# Mutations in a minibinder against sulfurtransferase TusA

The target was the sulfurtransferase TusA from Alphaproteobacteria.

Target sequence: MWTKCNIAASSSDMEHDDTLDAVGLLCPLPVLKARKRLKSLQTGQVLRMVASDPAAQIDVPHFCTEADHTFLGTDESDENTVYYIQKN

Starting binder sequence: SAELRRKIALREYFRANVRPQWETFVRYVEKGEPGEMFRGVELSPEEVALFFRQFAFLFEEIPRLKREIIALLNQ

Predicted structure:
Amino acid sequence: MWTKCNIAASSSDMEHDDTLDAVGLLCPLPVLKARKRLKSLQTGQVLRMVASDPAAQIDVPHFCTEADHTFLGTDESDENTVYYIQKN
Amino acid sequence: SAELRRKIALREYFRANVRPQWETFVRYVEKGEPGEMFRGVELSPEEVALFFRQFAFLFEEIPRLKREIIALLNQ
């Protein structure tokens, strides 16, 4: 009965501590919201952000480098991309 | 390929949108005119500096994406 859907690289399966909805926001607003949310997290915690702006695929990894956070990866759908950012 | 199409779409998006978004950001920072993009958005001095760097990075991405597209087309 249990299917492998929950084990296959589903975006909801990566461990995270908080979720941020940035759908509909354009560069640089997803990064702004991520930065503000990360300030409220503890070192080691993971933020899951959903964004629709195509620029976020470039913008978010660059932000993580600039802000000394760890970009853990993405999970993509047809409309949105999920970003996982670990606070350092 | 899907990678090629994504890069082409992203470069066209940047070419059409990054400069107007930059101009709106500058107008907000210099004149306090947020437009629709920054309505209800408060920026600290540190966030302003971050966004200057993010926009500089994004402007550099346009020619970089062009080079990557050409490289993929030549494969």

All structures and changes in binding described here were predicted by computation, not measured.

## R6Q

The R6Q candidate was predicted to bind about as well as the starting design, which remained the template for further mutations. In the binder's first helix, Arg6 had hydrogen-bonded to target Gln57, whereas glutamine made no steady contact. That bond appeared to contribute little.

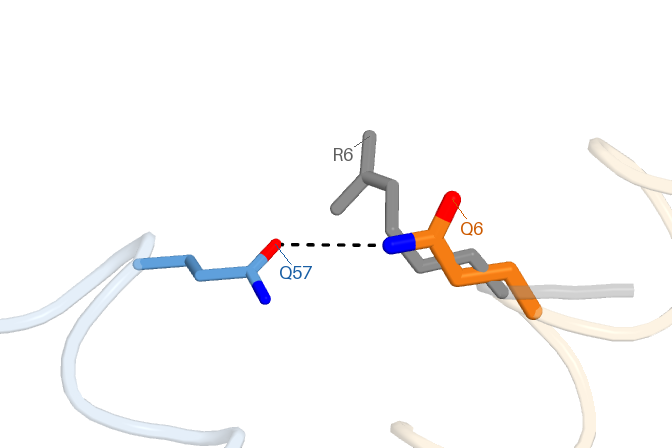
R6Q beside target Gln57, with the old side chain in gray, the new one in orange and the target in blue. Each close-up shows one of several predicted models, with close polar atoms joined by dashes; the discussion ignores those that don't recur across predictions.

## F51V

F51V, in the second helix, greatly enhanced predicted affinity and gave the new template. Valine lay against target Pro28 and Leu32, as phenylalanine had. Binder Phe55 gained contact with target Cys27, while binder Glu47 lost its salt bridge to target Lys36. These small shifts did not explain so large a gain.

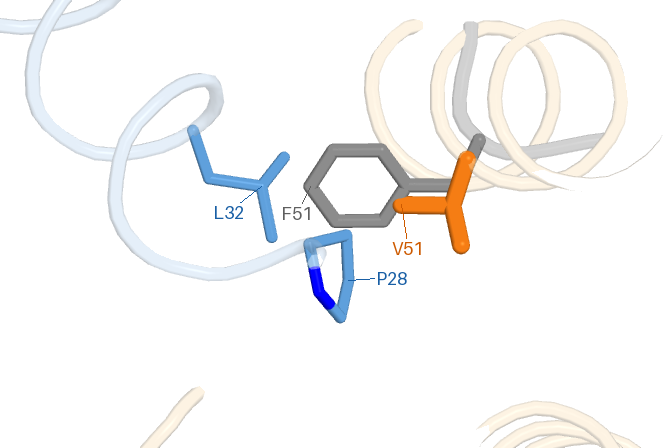
F51V beside target Pro28 and Leu32.

## Y13D

Y13D, in the first helix, left modelled binding essentially as it was and was not kept. Contact with target Pro54 persisted, but a hydrogen bond to target Asp53 gave way to two neighboring negative charges. New contacts from binder Gln21 to target Leu26 and the Cys27 backbone may have offset the repulsion.

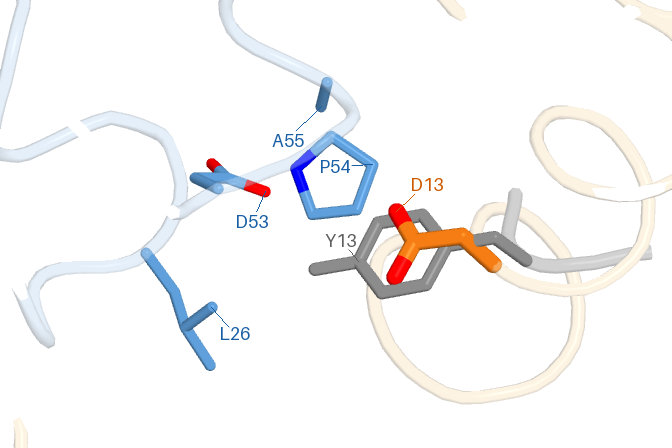
Y13D with target Leu26, Asp53, Pro54 and Ala55.

## F55K

With F55K in the second helix, the binder was predicted to hold the target less firmly, so the template stood. Phenylalanine had rested on target Cys27 and Pro28. Lysine still touched Cys27 and hydrogen-bonded to its backbone but lost Pro28, suggesting that nonpolar cover of this loop mattered more than the added bond.

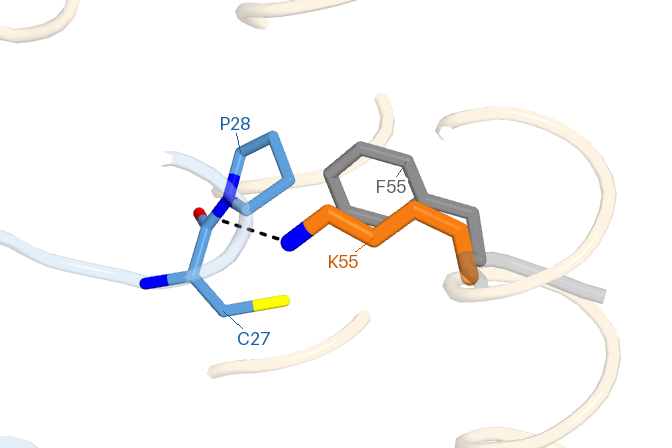
F55K beside target Cys27 and Pro28.

## Q21R

The Q21R candidate was computed to bind more tightly than the template and replaced it. From the first helix, glutamine had only grazed target Leu26 and Cys27. Arginine packed against Leu26, hydrogen-bonded to the Cys27 backbone and formed a salt bridge with target Asp53. Its length and positive charge probably suited this acidic site.

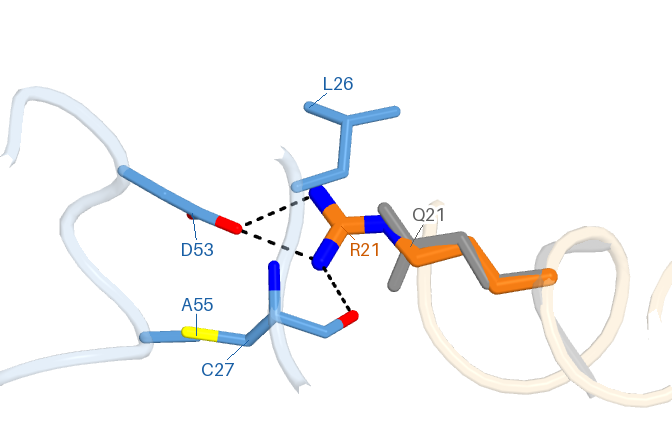
Q21R with target Leu26, Cys27, Asp53 and Ala55.

## F38Y and V51F

Together, F38Y in the binder's loop and the reversion V51F enhanced predicted affinity, and both were carried forward. Tyr38 touched target Leu29, as phenylalanine had. Binder Val51 reached only target Pro28 in the outgoing template, whereas Phe51 also covered Leu29 and Leu32. Broader hydrophobic packing may have helped, although this candidate did not separate the two mutations. Given valine's earlier advantage, the preference at position 51 may have depended on surrounding residues.

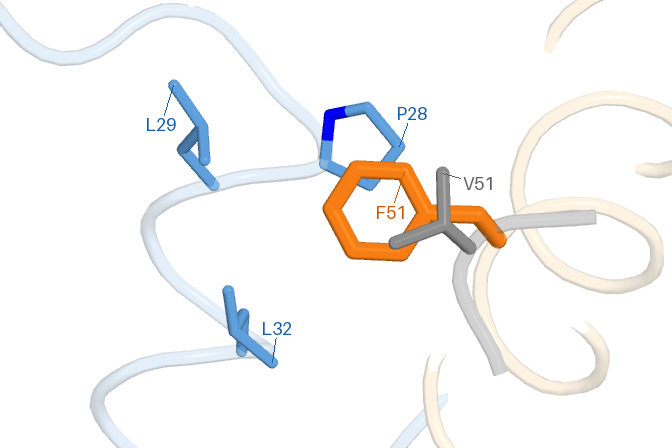
V51F with target Pro28, Leu29 and Leu32.

## E61N

E61N, in the second helix, left computed binding about the same, and the template was retained. Both side chains lay against target Ile58, so the negative charge seemed dispensable.

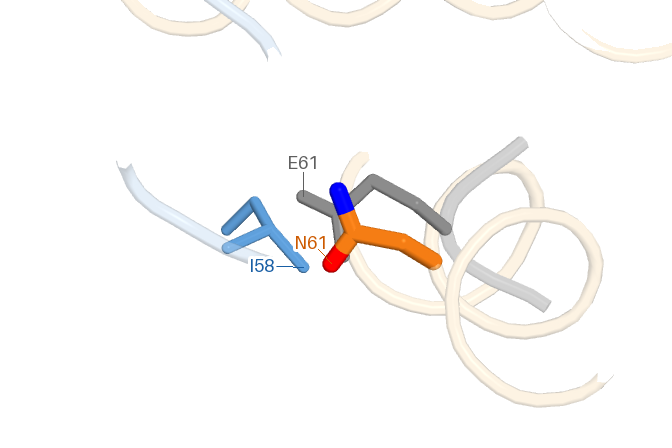
E61N beside target Ile58.

## Y38T and E61D

With Y38T and E61D, the binder was predicted to hold the target far less firmly, and neither mutation was kept. In the template, Tyr38 contacted target Leu29 and Glu61 contacted target Ile58. The candidate could not be placed reliably on the target, so the loss could not be traced to a contact or to either mutation.

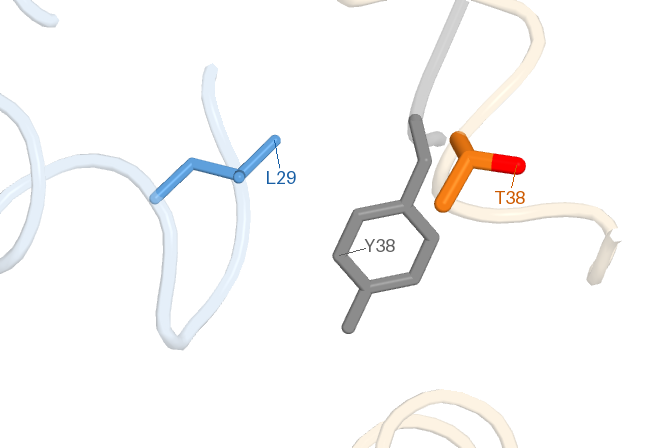
Y38T with target Leu29.

## E47D and F51W

The candidate carrying E47D and F51W, both in the second helix, was expected to bind much more weakly than the template and was set aside. Asp47 preserved the salt bridges to target Arg35 and Lys36, and Trp51 still covered target Pro28, Leu29 and Leu32. However, binder Met37, Leu43 and Leu50 lost contact with target Leu29, Leu32 and Phe63, respectively. The bulkier ring, the shorter acid or both may have disturbed the surrounding packing.

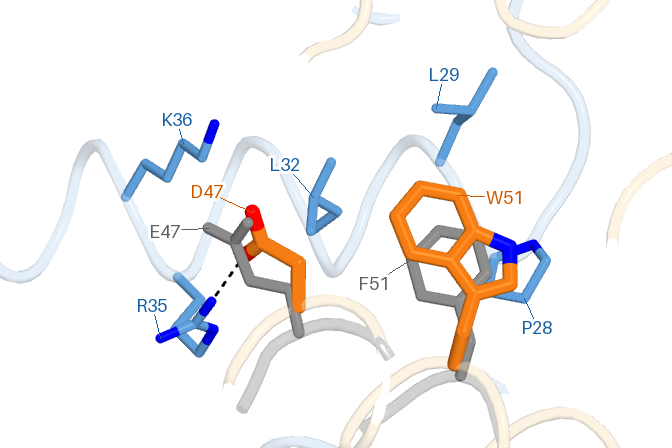
E47D and F51W with target Pro28, Leu29, Leu32, Arg35 and Lys36.

## L58H

L58H, in the second helix, was roughly neutral for predicted affinity and was not adopted. Leucine had touched target Asp59, while histidine added a hydrogen bond to it and reached target Cys27 and Pro28. Losses elsewhere, including the salt bridge from binder Glu47 to target Arg35, may have cancelled these gains.

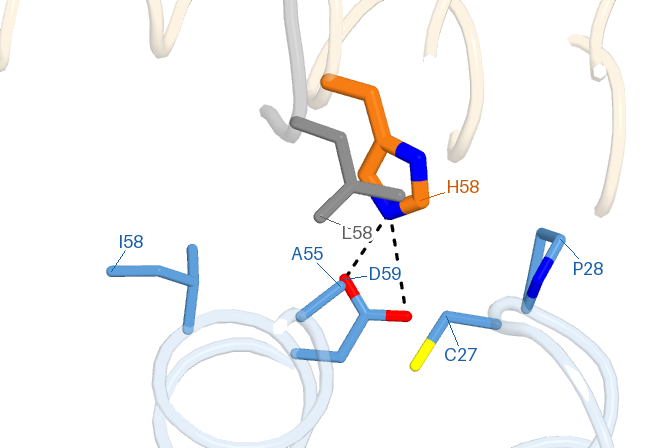
L58H with target Cys27, Pro28, Ala55, Ile58 and Asp59.

## R21Y

R21Y sharply weakened modelled binding, and the template kept arginine. Tyrosine maintained contact with target Leu26 and hydrogen-bonded to target Asp53, but the salt bridge and the bond to the target's Cys27 backbone were gone. A neutral ring was apparently a poor substitute for a charged group that could engage both partners.

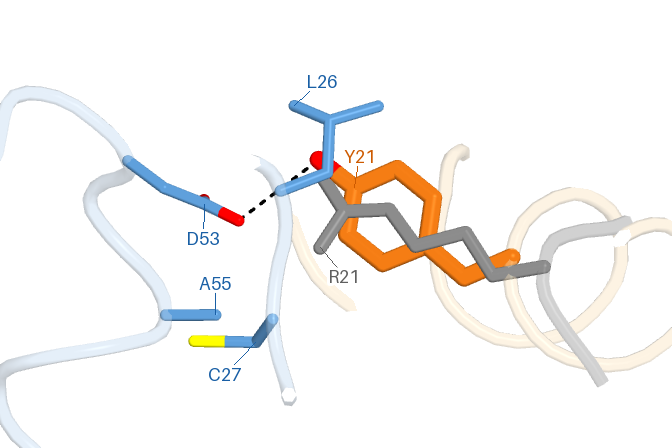
R21Y with target Leu26, Cys27, Asp53 and Ala55.

## R21Q and L43Y

With R21Q and the loop mutation L43Y, the binder's predicted hold on the target was far less firm, and the pair was dropped. Gln21 retained only the contact with target Leu26. Leu43 had packed against target Leu32, whereas tyrosine merely brushed Lys33 and Lys36. The binder also shifted, and its Met37 and Val41 lost contact with target Leu29. Either mutation could have contributed.

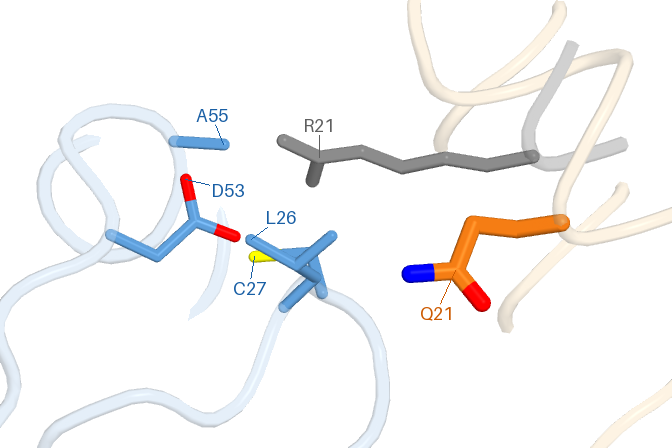
R21Q with target Leu26, Cys27, Asp53 and Ala55.

## F57H

The F57H candidate was computed to bind about as well as the template, which stayed in place. At this second-helix position, both rings lay against target Ile58 and His62, suggesting no particular need for phenylalanine.

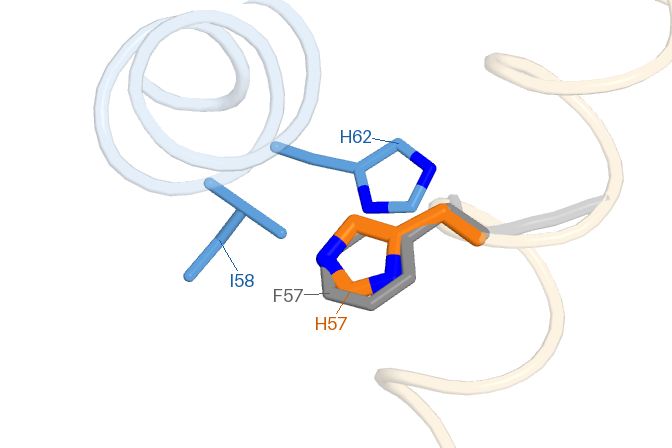
F57H beside target Ile58 and His62.

## F57G

F57G was predicted to enhance affinity and entered the template. Glycine, lacking a side chain, scarcely touched target Ile58 and His62, and no new contact accounted for the gain. One possibility was that either ring had crowded this part of the interface.

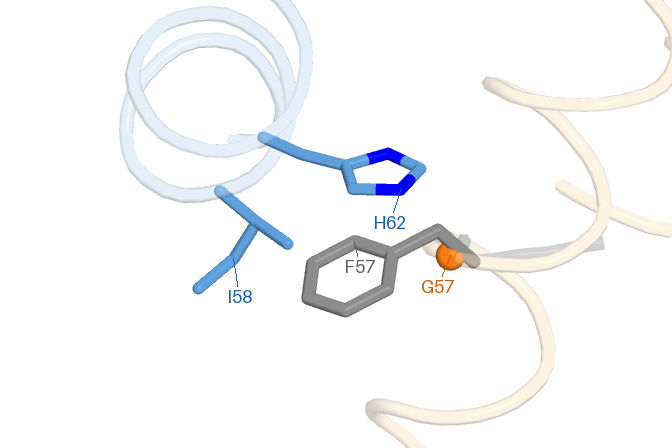
F57G beside target Ile58 and His62.

## Y38F

The reversion Y38F left expected binding largely unchanged, so Tyr38 stayed. Either ring packed against target Leu29, and the hydroxyl seemed unimportant. This pointed to V51F as the likelier source of the earlier joint gain, although the template had since changed.

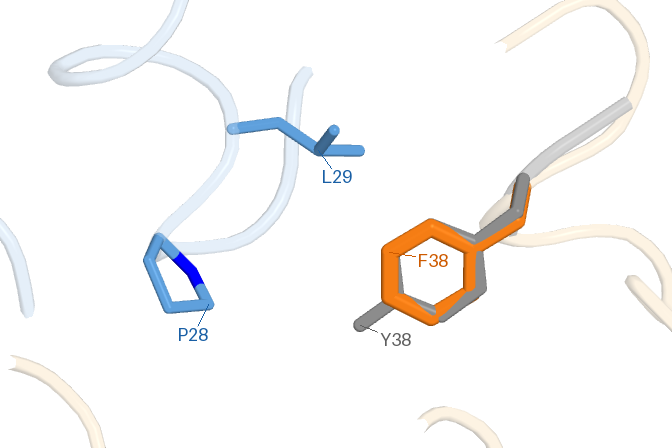
Y38F beside target Pro28 and Leu29.

## E61A

With E61A, the binder was predicted to hold the target more firmly, and the mutation was kept. Alanine preserved the contact with target Ile58. Binder Arg6 gained a hydrogen bond to target Gln57, and binder Leu10 gained contact with target Pro54 and Gln57. Because asparagine had made little difference, alanine's small, nonpolar, helix-favoring character was a likelier explanation than charge removal alone.

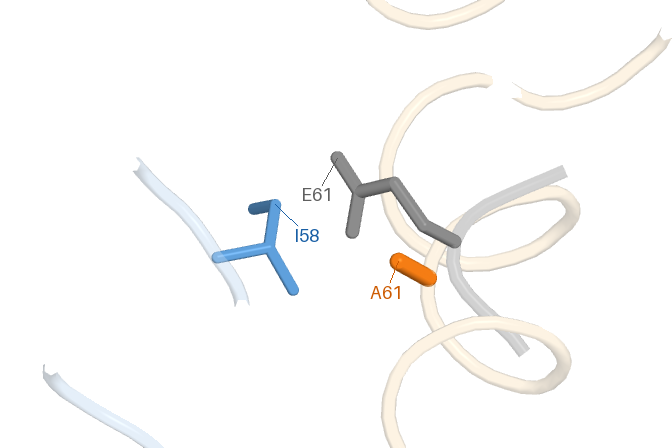
E61A beside target Ile58.

## Final design and target preferences

The last template was the best design overall, with a confidently modelled interface and far stronger predicted binding than the start. It carried Q21R, F38Y, F57G and E61A, with position 51 restored to phenylalanine.

Final binder sequence: SAELRRKIALREYFRANVRPRWETFVRYVEKGEPGEMYRGVELSPEEVALFFRQFAGLFEAIPRLKREIIALLNQ

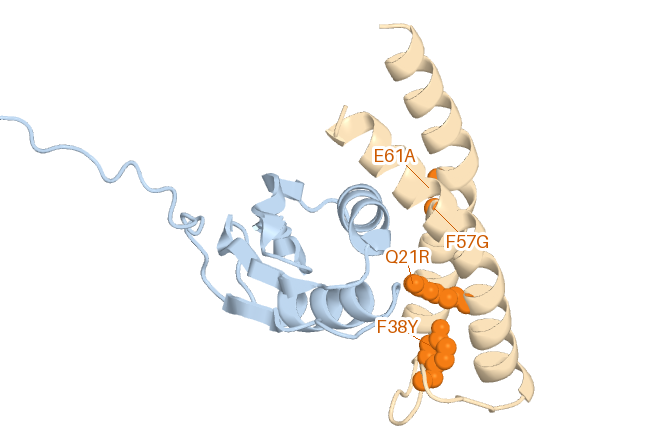
The final complex, with the target in pale blue, the binder in pale orange and side chains that differ from the start as orange spheres.

The predictions favored a binder that covered the target's hydrophobic Pro28, Leu29 and Leu32, using Phe55, either phenylalanine or tyrosine at position 38, and nonpolar Met37, Val41, Leu43 and Leu50. Position 51 suited a hydrophobic residue, valine in the starting context and apparently phenylalanine once Arg21 was present. The clearest polar preference was for arginine at position 21, bridging target Asp53 and the Cys27 backbone. Binder Glu46, Glu47 and Gln54 also paired with target Arg35, Lys36 and Asp59, respectively, but were not tested individually. Near target Ile58, small residues were favored, with glycine at position 57 and alanine at 61.

The predictions argued against tyrosine at position 21, lysine at 55, and the combinations Y38T with E61D, E47D with F51W, and R21Q with L43Y. Overall, they favored intact hydrophobic packing, a positive charge beside target Asp53 and little bulk at binder positions 57 and 61.